A methionine, its flexible nonpolar side chain set directly after a lysine on a helix, distinguished this site on a DUF4160 domain-containing protein from Bacillota. The helical stretch around it ran from basic residues, through largely nonpolar ones, to an acidic cluster, and neighbouring loops completed the surface.

Target sequence: MPALSMFYGIIVRMQSEKGGKHSKPHIHALHGEEEIVVSLNGEVLEGKFPNRQLKMLLAWMTIHEDELYANWKMLSEGEGYFRIAPLK

The starting design was a helical minibinder of 72 residues: GLSKKDEKELEAIYRANRLRALPIMRDFAESEDPEDREIFRELLRGFSEMLERRKVEDKEILRRAEELKKMQ

Co-folded model of the target and the binder:
Amino acid sequence: MPALSMFYGIIVRMQSEKGGKHSKPHIHALHGEEEIVVSLNGEVLEGKFPNRQLKMLLAWMTIHEDELYANWKMLSEGEGYFRIAPLK
Amino acid sequence: GLSKKDEKELEAIYRANRLRALPIMRDFAESEDPEDREIFRELLRGFSEMLERRKVEDKEILRRAEELKKMQ
Repeated sequence: MPALSMFYGIIVRMQSEKGGKHSKPHIHALHGEEEIVVSLNGEVLEGKFPNRQLKMLLAWMTIHEDELYANWKMLSEGEGYFRIAPLK
Repeated sequence: GLSKKDEKELEAIYRANRLRALPIMRDFAESEDPEDREIFRELLRGFSEMLERRKVEDKEILRRAEELKKMQ
């Protein structure tokens, strides 16, 4: 699945939840071998990140909150997705 | 420490009701690691751009409301 954004070694993905474990709008993020699932309102649903990476991810998610919810809606309706600007 | 310019920008972010982000930004701003301070500046720019987008949206909403009033 293609990434929505990548920055500072963090890869952010969003995927349609066909029969998925989490019903809340959410993203998946990878850093090295660690994976985390975070709701779009900032709640960690599953997994963990080192503290520094989690802070960067949560701040980025707050900056792009509107774009993330728009992506979730589009993906849920089968209309594709768009990339979101990275931190850098 | 934070400059007065940076403090005013953080206050504007609070007014946009992004209170969850302020402790995170403060942690990066107050870090002794220069890379963390650069991350703070990137976060500050991102929030400033987000606030500018919302200001444009609010202006458009106000303009449309004024046009509807004129149709009465």

All structures and effects on binding were computed with a model, and none was measured. Every edit was made in the binder, and each variant was built from the best design so far.

The variant carrying p.Arg20Asn and p.Arg45Leu roughly matched the starting design in predicted affinity. On the binder's first helix, Arg20 had hydrogen-bonded to the backbone of target Asn41, whereas Asn20 found no lasting partner. Position 45, on the second helix, had none with either residue. The salt bridge from binder Glu42 to target Lys88 also disappeared, so both lost interactions seemed dispensable. Neither edit was kept.

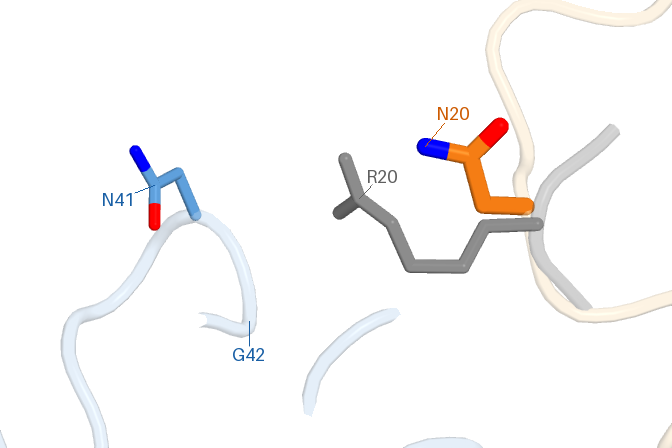
The p.Arg20Asn edit beside target Asn41 and Gly42, with the old side chain in gray, the new one in orange and target residues in blue. Each close-up shows one of several predicted models, with close polar atoms joined by dashes; the text goes by what most predictions agree on, which may be fewer bonds.

Together, p.Ala21Leu, p.Ile39Glu and p.Phe47Ser were predicted to weaken binding greatly. Binder Ala21 had only grazed target Thr62, but on the second helix Ile39 had rested against target Tyr8 and Met56, and Phe47 against Thr62 and Ile63. The variant could not be placed reliably on the target and was dropped. Putting a carboxylate and a small hydroxyl against this largely nonpolar surface was a plausible cause, although no edit was isolated.

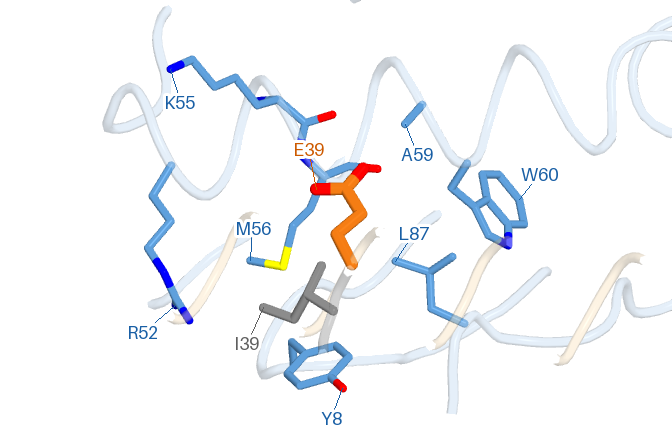
The p.Ile39Glu edit, overlaid on the earlier design's pose, among target residues including Tyr8, Met56, Trp60 and Leu87.

Introducing p.Arg20Lys, p.Asp36Arg and p.Ile39Thr sharply decreased modelled affinity, and the starting design was retained. The bound arrangement became uncertain, leaving only the old contacts to interpret. Binder Asp36 had formed a salt bridge with target Arg52, which an arginine would probably repel. Threonine also offered target Tyr8 and Met56 less nonpolar surface than binder Ile39 had, while Lys20 preserved the charge near target Asn41.

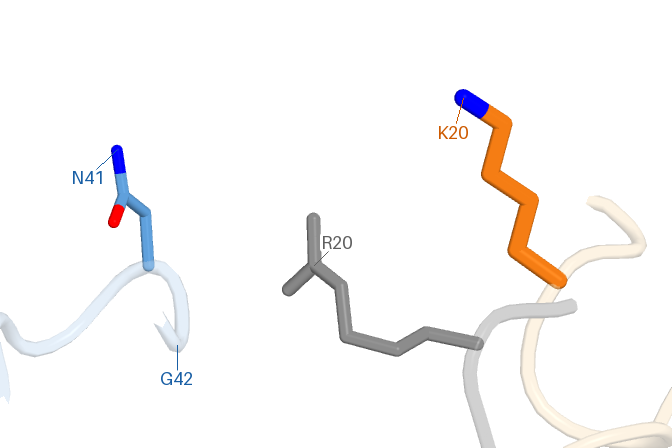
The p.Arg20Lys edit, overlaid on the earlier design's pose, near target Asn41 and Gly42.

The expected effect of p.Asp6Glu and p.Glu42His on affinity was negligible. Binder position 6 had no stable contact before or after. Binder Glu42 had hydrogen-bonded to target Tyr8 and paired with the charge of Lys88; His42 instead lay against target Leu87 and Lys88. Binder Arg54 also gained a salt bridge to target Glu65. The new contacts may have offset the lost ones, and the edits were not adopted.

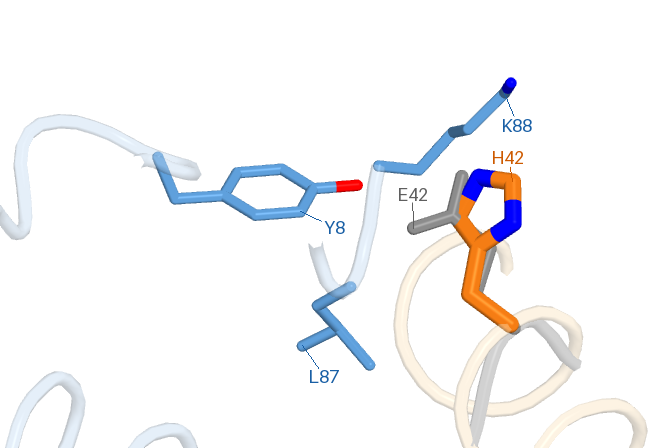
The p.Glu42His edit with target Tyr8, Leu87 and Lys88.

Against the best design so far, p.Ile24Gln, p.Asp27Glu and p.Phe28Trp lost heavily on predicted binding and were discarded. All lay on the first helix, where Ile24 had touched target Lys55 and Leu58, Asp27 had paired with Lys55, and Phe28 had nestled against Arg52, Lys55 and Met56. No dependable complex emerged. Added polarity, a longer acid and a larger ring could each have disturbed the fit around target Lys55.

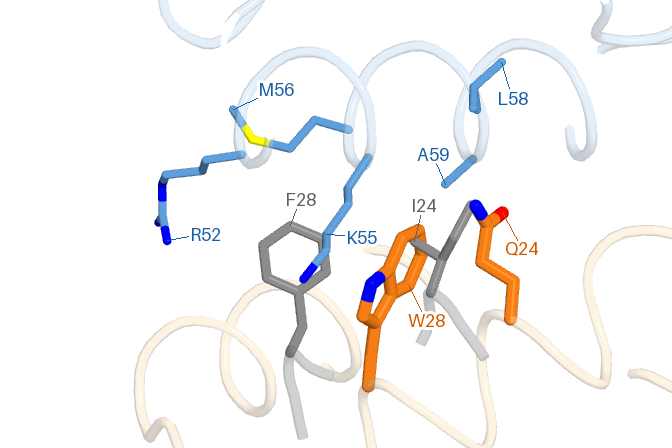
The p.Phe28Trp and p.Ile24Gln edits with target Arg52, Lys55, Met56, Leu58 and Ala59.

The variant with p.Tyr14Phe and p.Arg18His performed better in the model than the starting design. Binder Arg18 had formed a salt bridge with target Glu65, whereas His18 leaned on Thr62. Binder position 14 lost a hydroxyl but had no persistent contact in either form. Elsewhere, binder Arg20, Ile24 and Glu35 lost their links to target Asn41, Leu58 and Arg52, respectively. The contacts did not readily explain the gain or assign it to either edit. Both were carried forward.

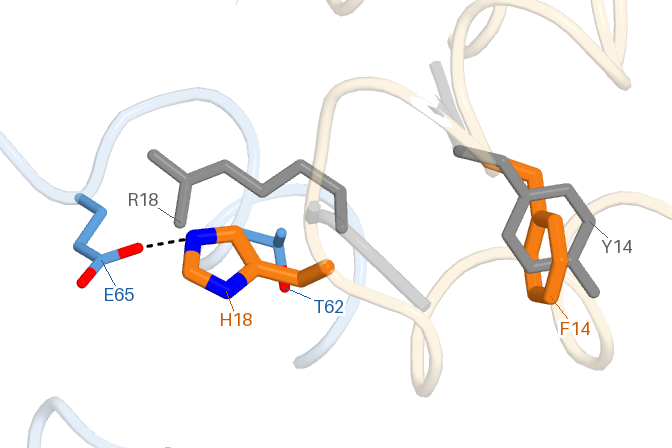
The p.Arg18His and p.Tyr14Phe edits with target Thr62 and Glu65.

With p.Gly46Lys and p.Arg54Lys on the second helix, computed affinity fell far below that of the best design so far. Binder Gly46 had scarcely reached target Ile63, while Lys46 contacted Ile63 and Leu87 and hydrogen-bonded to the Pro86 backbone. Binder Lys54, however, kept the salt bridge to target Asp66 without that to Glu65. Binder Glu42 also let go of target Tyr8, and binder Met50 of target Ile63. These losses may have outweighed the additions, and the pair was rejected.

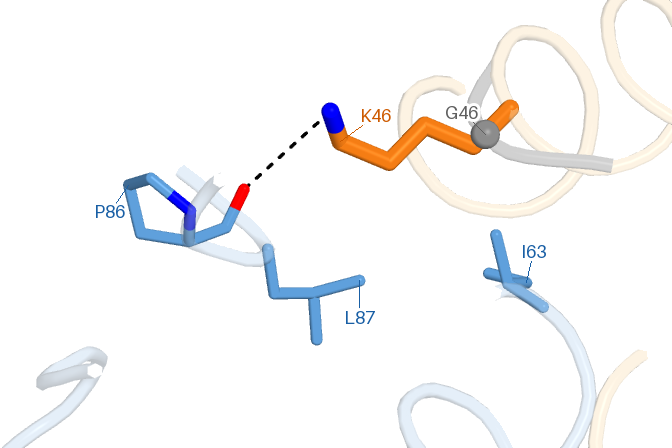
The p.Gly46Lys edit with target Ile63, Pro86 and Leu87.

The combination of p.Asp27Gln, p.Phe28His and p.Phe47Ile severely weakened predicted binding and was set aside. It removed the charge facing target Lys55, put a smaller, more polar ring where binder Phe28 had met target Met56, and replaced the aromatic side chain beside target Ile63. Any of these could have contributed, but the modelled complex was too uncertain to show new contacts.

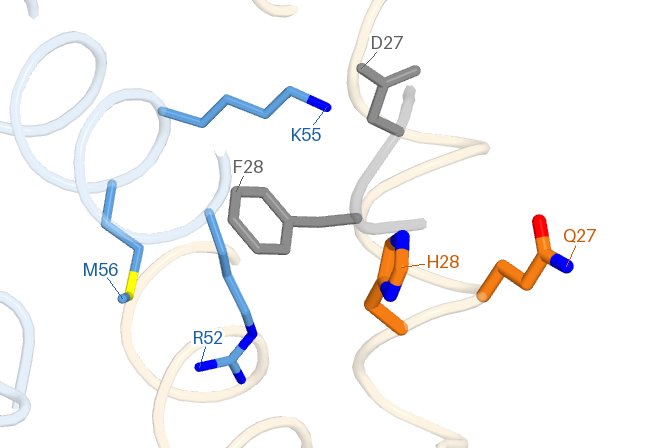
The p.Phe28His and p.Asp27Gln edits, overlaid on the earlier design's pose, with target Arg52, Lys55 and Met56.

Introducing p.His18Tyr and p.Ala21His into the first helix decreased predicted affinity. Both positions still touched target Thr62, and His21 added a hydrogen bond to it. Binder Glu35 regained its salt bridge with target Arg52, while binder Glu42 lost contact with target Tyr8. Larger side chains around Thr62 might have shifted the binder, although the contacts gave no clear explanation. Neither edit was retained.

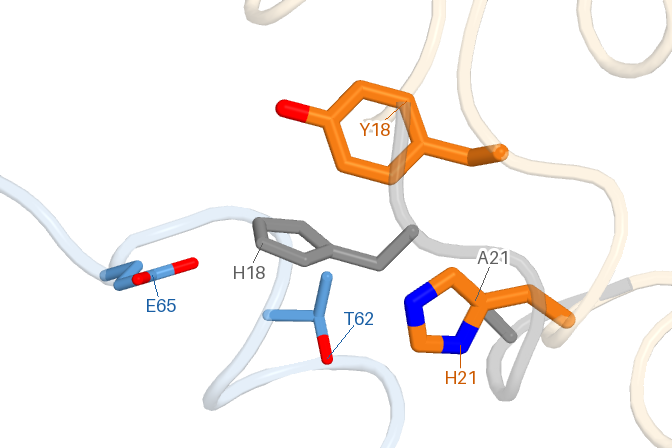
The p.Ala21His and p.His18Tyr edits with target Thr62 and Glu65.

The computed effect of p.Asn17Met on affinity was detrimental, so the asparagine stayed. Neither side chain engaged the target consistently from this first-helix position. The only loss was the packing of binder Glu42 against target Tyr8, which left the result largely unexplained.

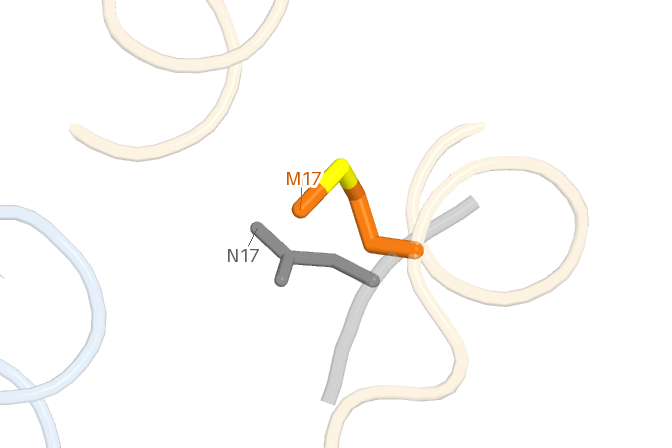
The p.Asn17Met edit, with no target residue near enough to be drawn.

Compared with the best design so far, p.Phe28Thr lost by a wide margin on modelled binding and was not kept. The ring of binder Phe28 had lain against target Arg52, Lys55 and Met56, and with threonine no credible binding arrangement was found. A short, branched, polar residue probably could not cover the methionine and the aliphatic stems of its basic neighbours. This edit isolated the importance of a position previously changed only in combination.

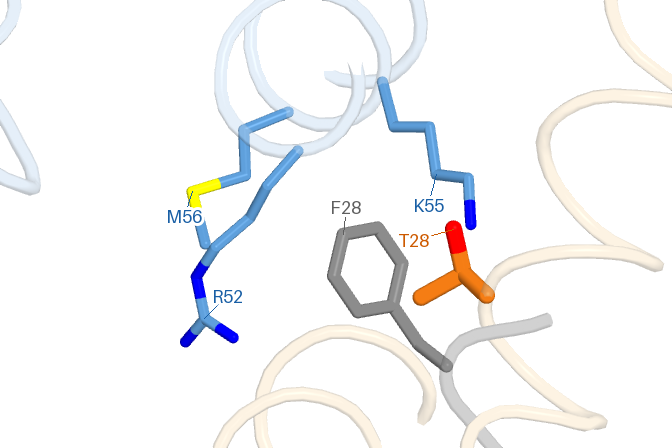
The p.Phe28Thr edit with target Arg52, Lys55 and Met56.

The p.Asp27Gln variant was predicted to perform worse against the target than the best design so far. Binder Gln27 still touched target Lys55, but a neutral hydrogen bond replaced the salt bridge. Recovery of the bond from binder Arg20 to the backbone of target Asn41 did not compensate. The negative charge itself therefore appeared useful, and Asp27 remained.

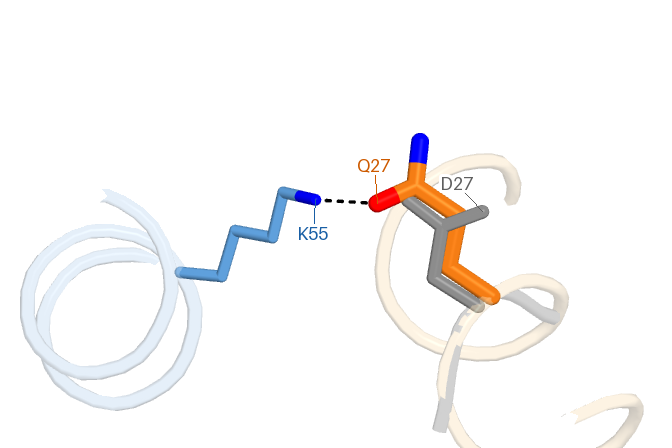
The p.Asp27Gln edit with target Lys55.

For the variant bearing p.Arg20Pro, p.Asp36Ser and p.Met50Gln, predicted affinity decreased steeply. In the best design so far, binder Arg20 had hydrogen-bonded to target Thr62, Asp36 had paired with target Arg52, and Met50 had rested on target Ile63. The variant had no well-defined placement and was abandoned. Proline may have distorted the first helix, while the other edits removed a complementary charge and a nonpolar side chain.

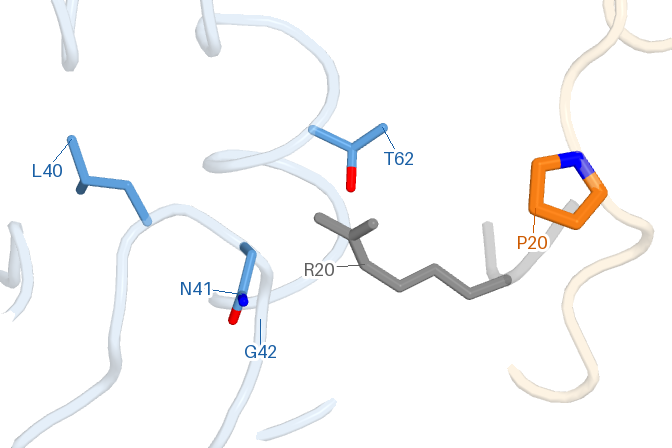
The p.Arg20Pro edit, overlaid on the earlier design's pose, with target Leu40, Asn41, Gly42 and Thr62.

The edit p.Glu42Leu left expected binding essentially as it was. Binder Leu42 could not hydrogen-bond to target Tyr8 as glutamate had, but it still lay against Tyr8 and Lys88 and also reached target Leu87. As with histidine earlier, packing seemed able to stand in for polar interactions here. The best design so far was unchanged.

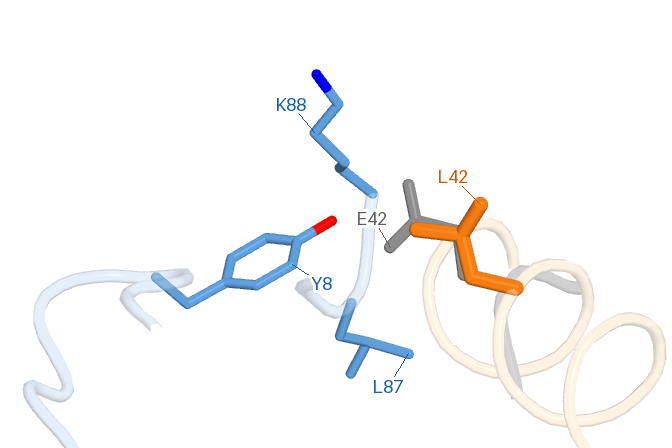
The p.Glu42Leu edit with target Tyr8, Leu87 and Lys88.

Introducing p.Asp27Ile, p.Asp36Glu and p.Arg45Gly greatly decreased computed affinity, and none was carried forward. New contacts could not be assigned with confidence. Isoleucine removed the charge opposite target Lys55, and glutamate lengthened the partner of target Arg52. Glycine eliminated a side chain that in this background had hydrogen-bonded to the backbone of target Leu87, and may also have loosened the second helix.

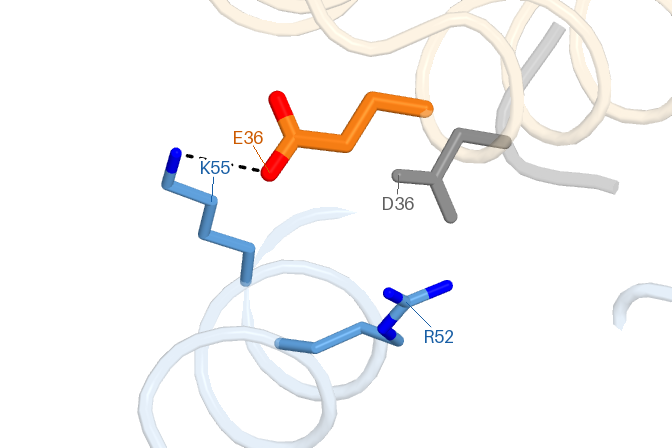
The p.Asp36Glu edit with target Arg52 and Lys55.

The predicted effect of p.Gly46Gln on affinity was beneficial. Where glycine had only brushed target Ile63, binder Gln46 packed against it. Binder Glu35 recovered its salt bridge to target Arg52, although binder Glu42 withdrew from target Tyr8 and Lys88. Glutamine plausibly filled a gap and steadied the helix. Lysine had also reached Ile63, so that earlier variant may have suffered from its charge or from the accompanying p.Arg54Lys. The glutamine variant became the best design so far.

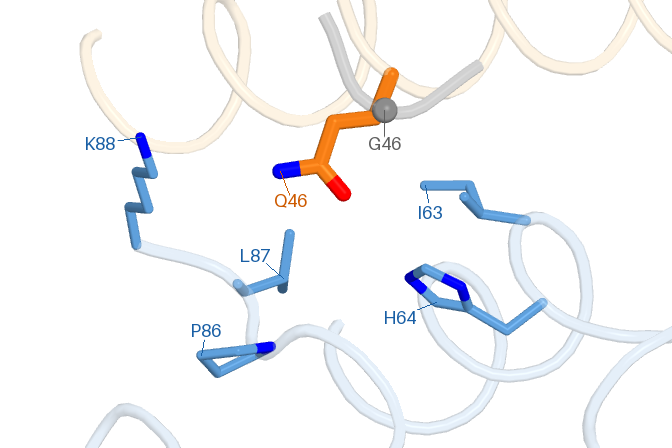
The p.Gly46Gln edit with target Ile63, His64, Pro86, Leu87 and Lys88.

Against that design, p.Glu42Pro and p.Phe47Asn lost badly on predicted binding and were rejected. Binder Glu42 had by then only skimmed target Leu87, whereas Phe47 sat against target Ile63. The model gave no trustworthy complex. A proline within the second helix, the loss of aromatic packing, or both could have been responsible.

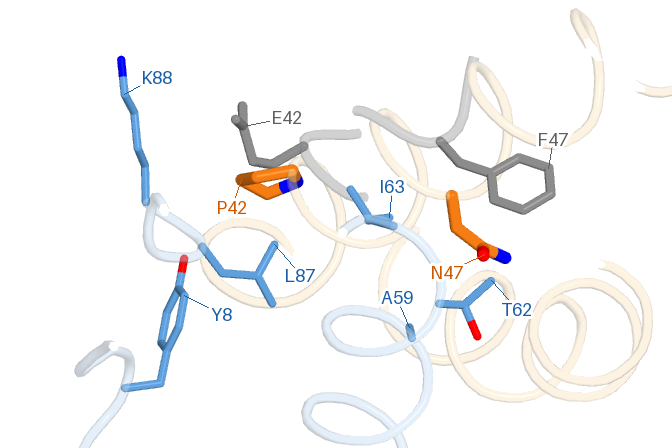
The p.Phe47Asn and p.Glu42Pro edits, overlaid on the earlier design's pose, with target residues including Tyr8, Thr62, Ile63 and Leu87.

The variant combining p.Ala16Arg, p.His18Arg and p.Arg20Met performed better in predicted binding than the best design so far, and its edits were kept. Binder His18, which in this background had hydrogen-bonded to target Glu65, gave way to an arginine that formed a salt bridge with it and lay along Thr62. Binder position 16 remained without a stable partner, and Met20 gave up Arg20's faint contact with target Asn41 and Gly42. Binder Arg53 took over from Arg54 in pairing with target Asp66. The restored charge at position 18 may have helped, but it was never tested alone, and an earlier gain had accompanied its removal.

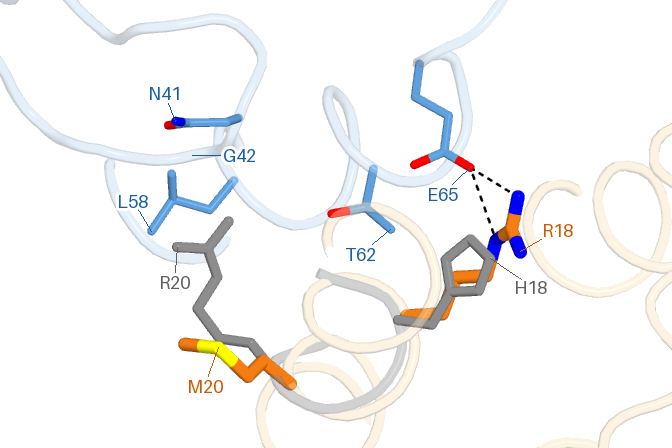
The p.His18Arg and p.Arg20Met edits with target Asn41, Gly42, Leu58, Thr62 and Glu65.

This last variant was the best overall, with a confidently modelled interface and far better predicted binding than the starting design. Its net edits were p.Tyr14Phe, p.Ala16Arg, p.Arg20Met and p.Gly46Gln.

Final sequence: GLSKKDEKELEAIFRRNRLMALPIMRDFAESEDPEDREIFRELLRQFSEMLERRKVEDKEILRRAEELKKMQ

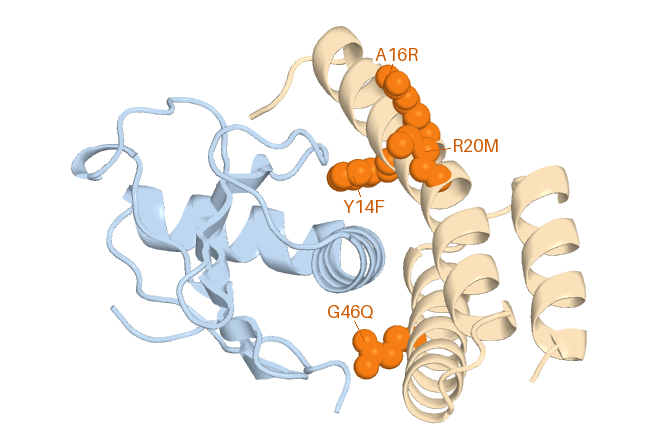
The whole final complex, with the target in pale blue, the binder in pale orange and side chains that differ from the start as orange spheres.

Taken together, the predictions favored a nonpolar centre flanked by complementary charges. At the target's basic end, single edits supported phenylalanine at binder position 28, against target Arg52, Lys55 and Met56, and aspartate at position 27, opposite Lys55. Binder Glu35 and Asp36 supplied further acids for target Arg52. In the centre, binder Ile39 covered target Tyr8 and Met56, Leu43 covered target Ala59 and Leu87, and Phe47 and Met50 met target Ile63, although the case for these rested on contacts or combined edits. Glutamine was preferred to glycine at binder position 46, where in the final model it touched target Ile63 and hydrogen-bonded to His64 and the Pro86 backbone. At the acidic end, binder Arg18, Arg53 and Arg54 faced target Glu65, Asp66 and Glu67, while binder Leu10 and Phe14 lay against target Tyr69.

The predictions also favored asparagine over methionine at binder position 17, which ultimately hydrogen-bonded to the backbone of target Asn41. Binder positions 20 and 42 were more permissive, accepting asparagine or methionine and histidine or leucine, respectively. The changes to avoid, judged mostly from combined edits, were replacing binder Phe28, making the central nonpolar residues smaller or more polar, removing or reversing the charges facing target Arg52 and Lys55, and placing proline within either helix.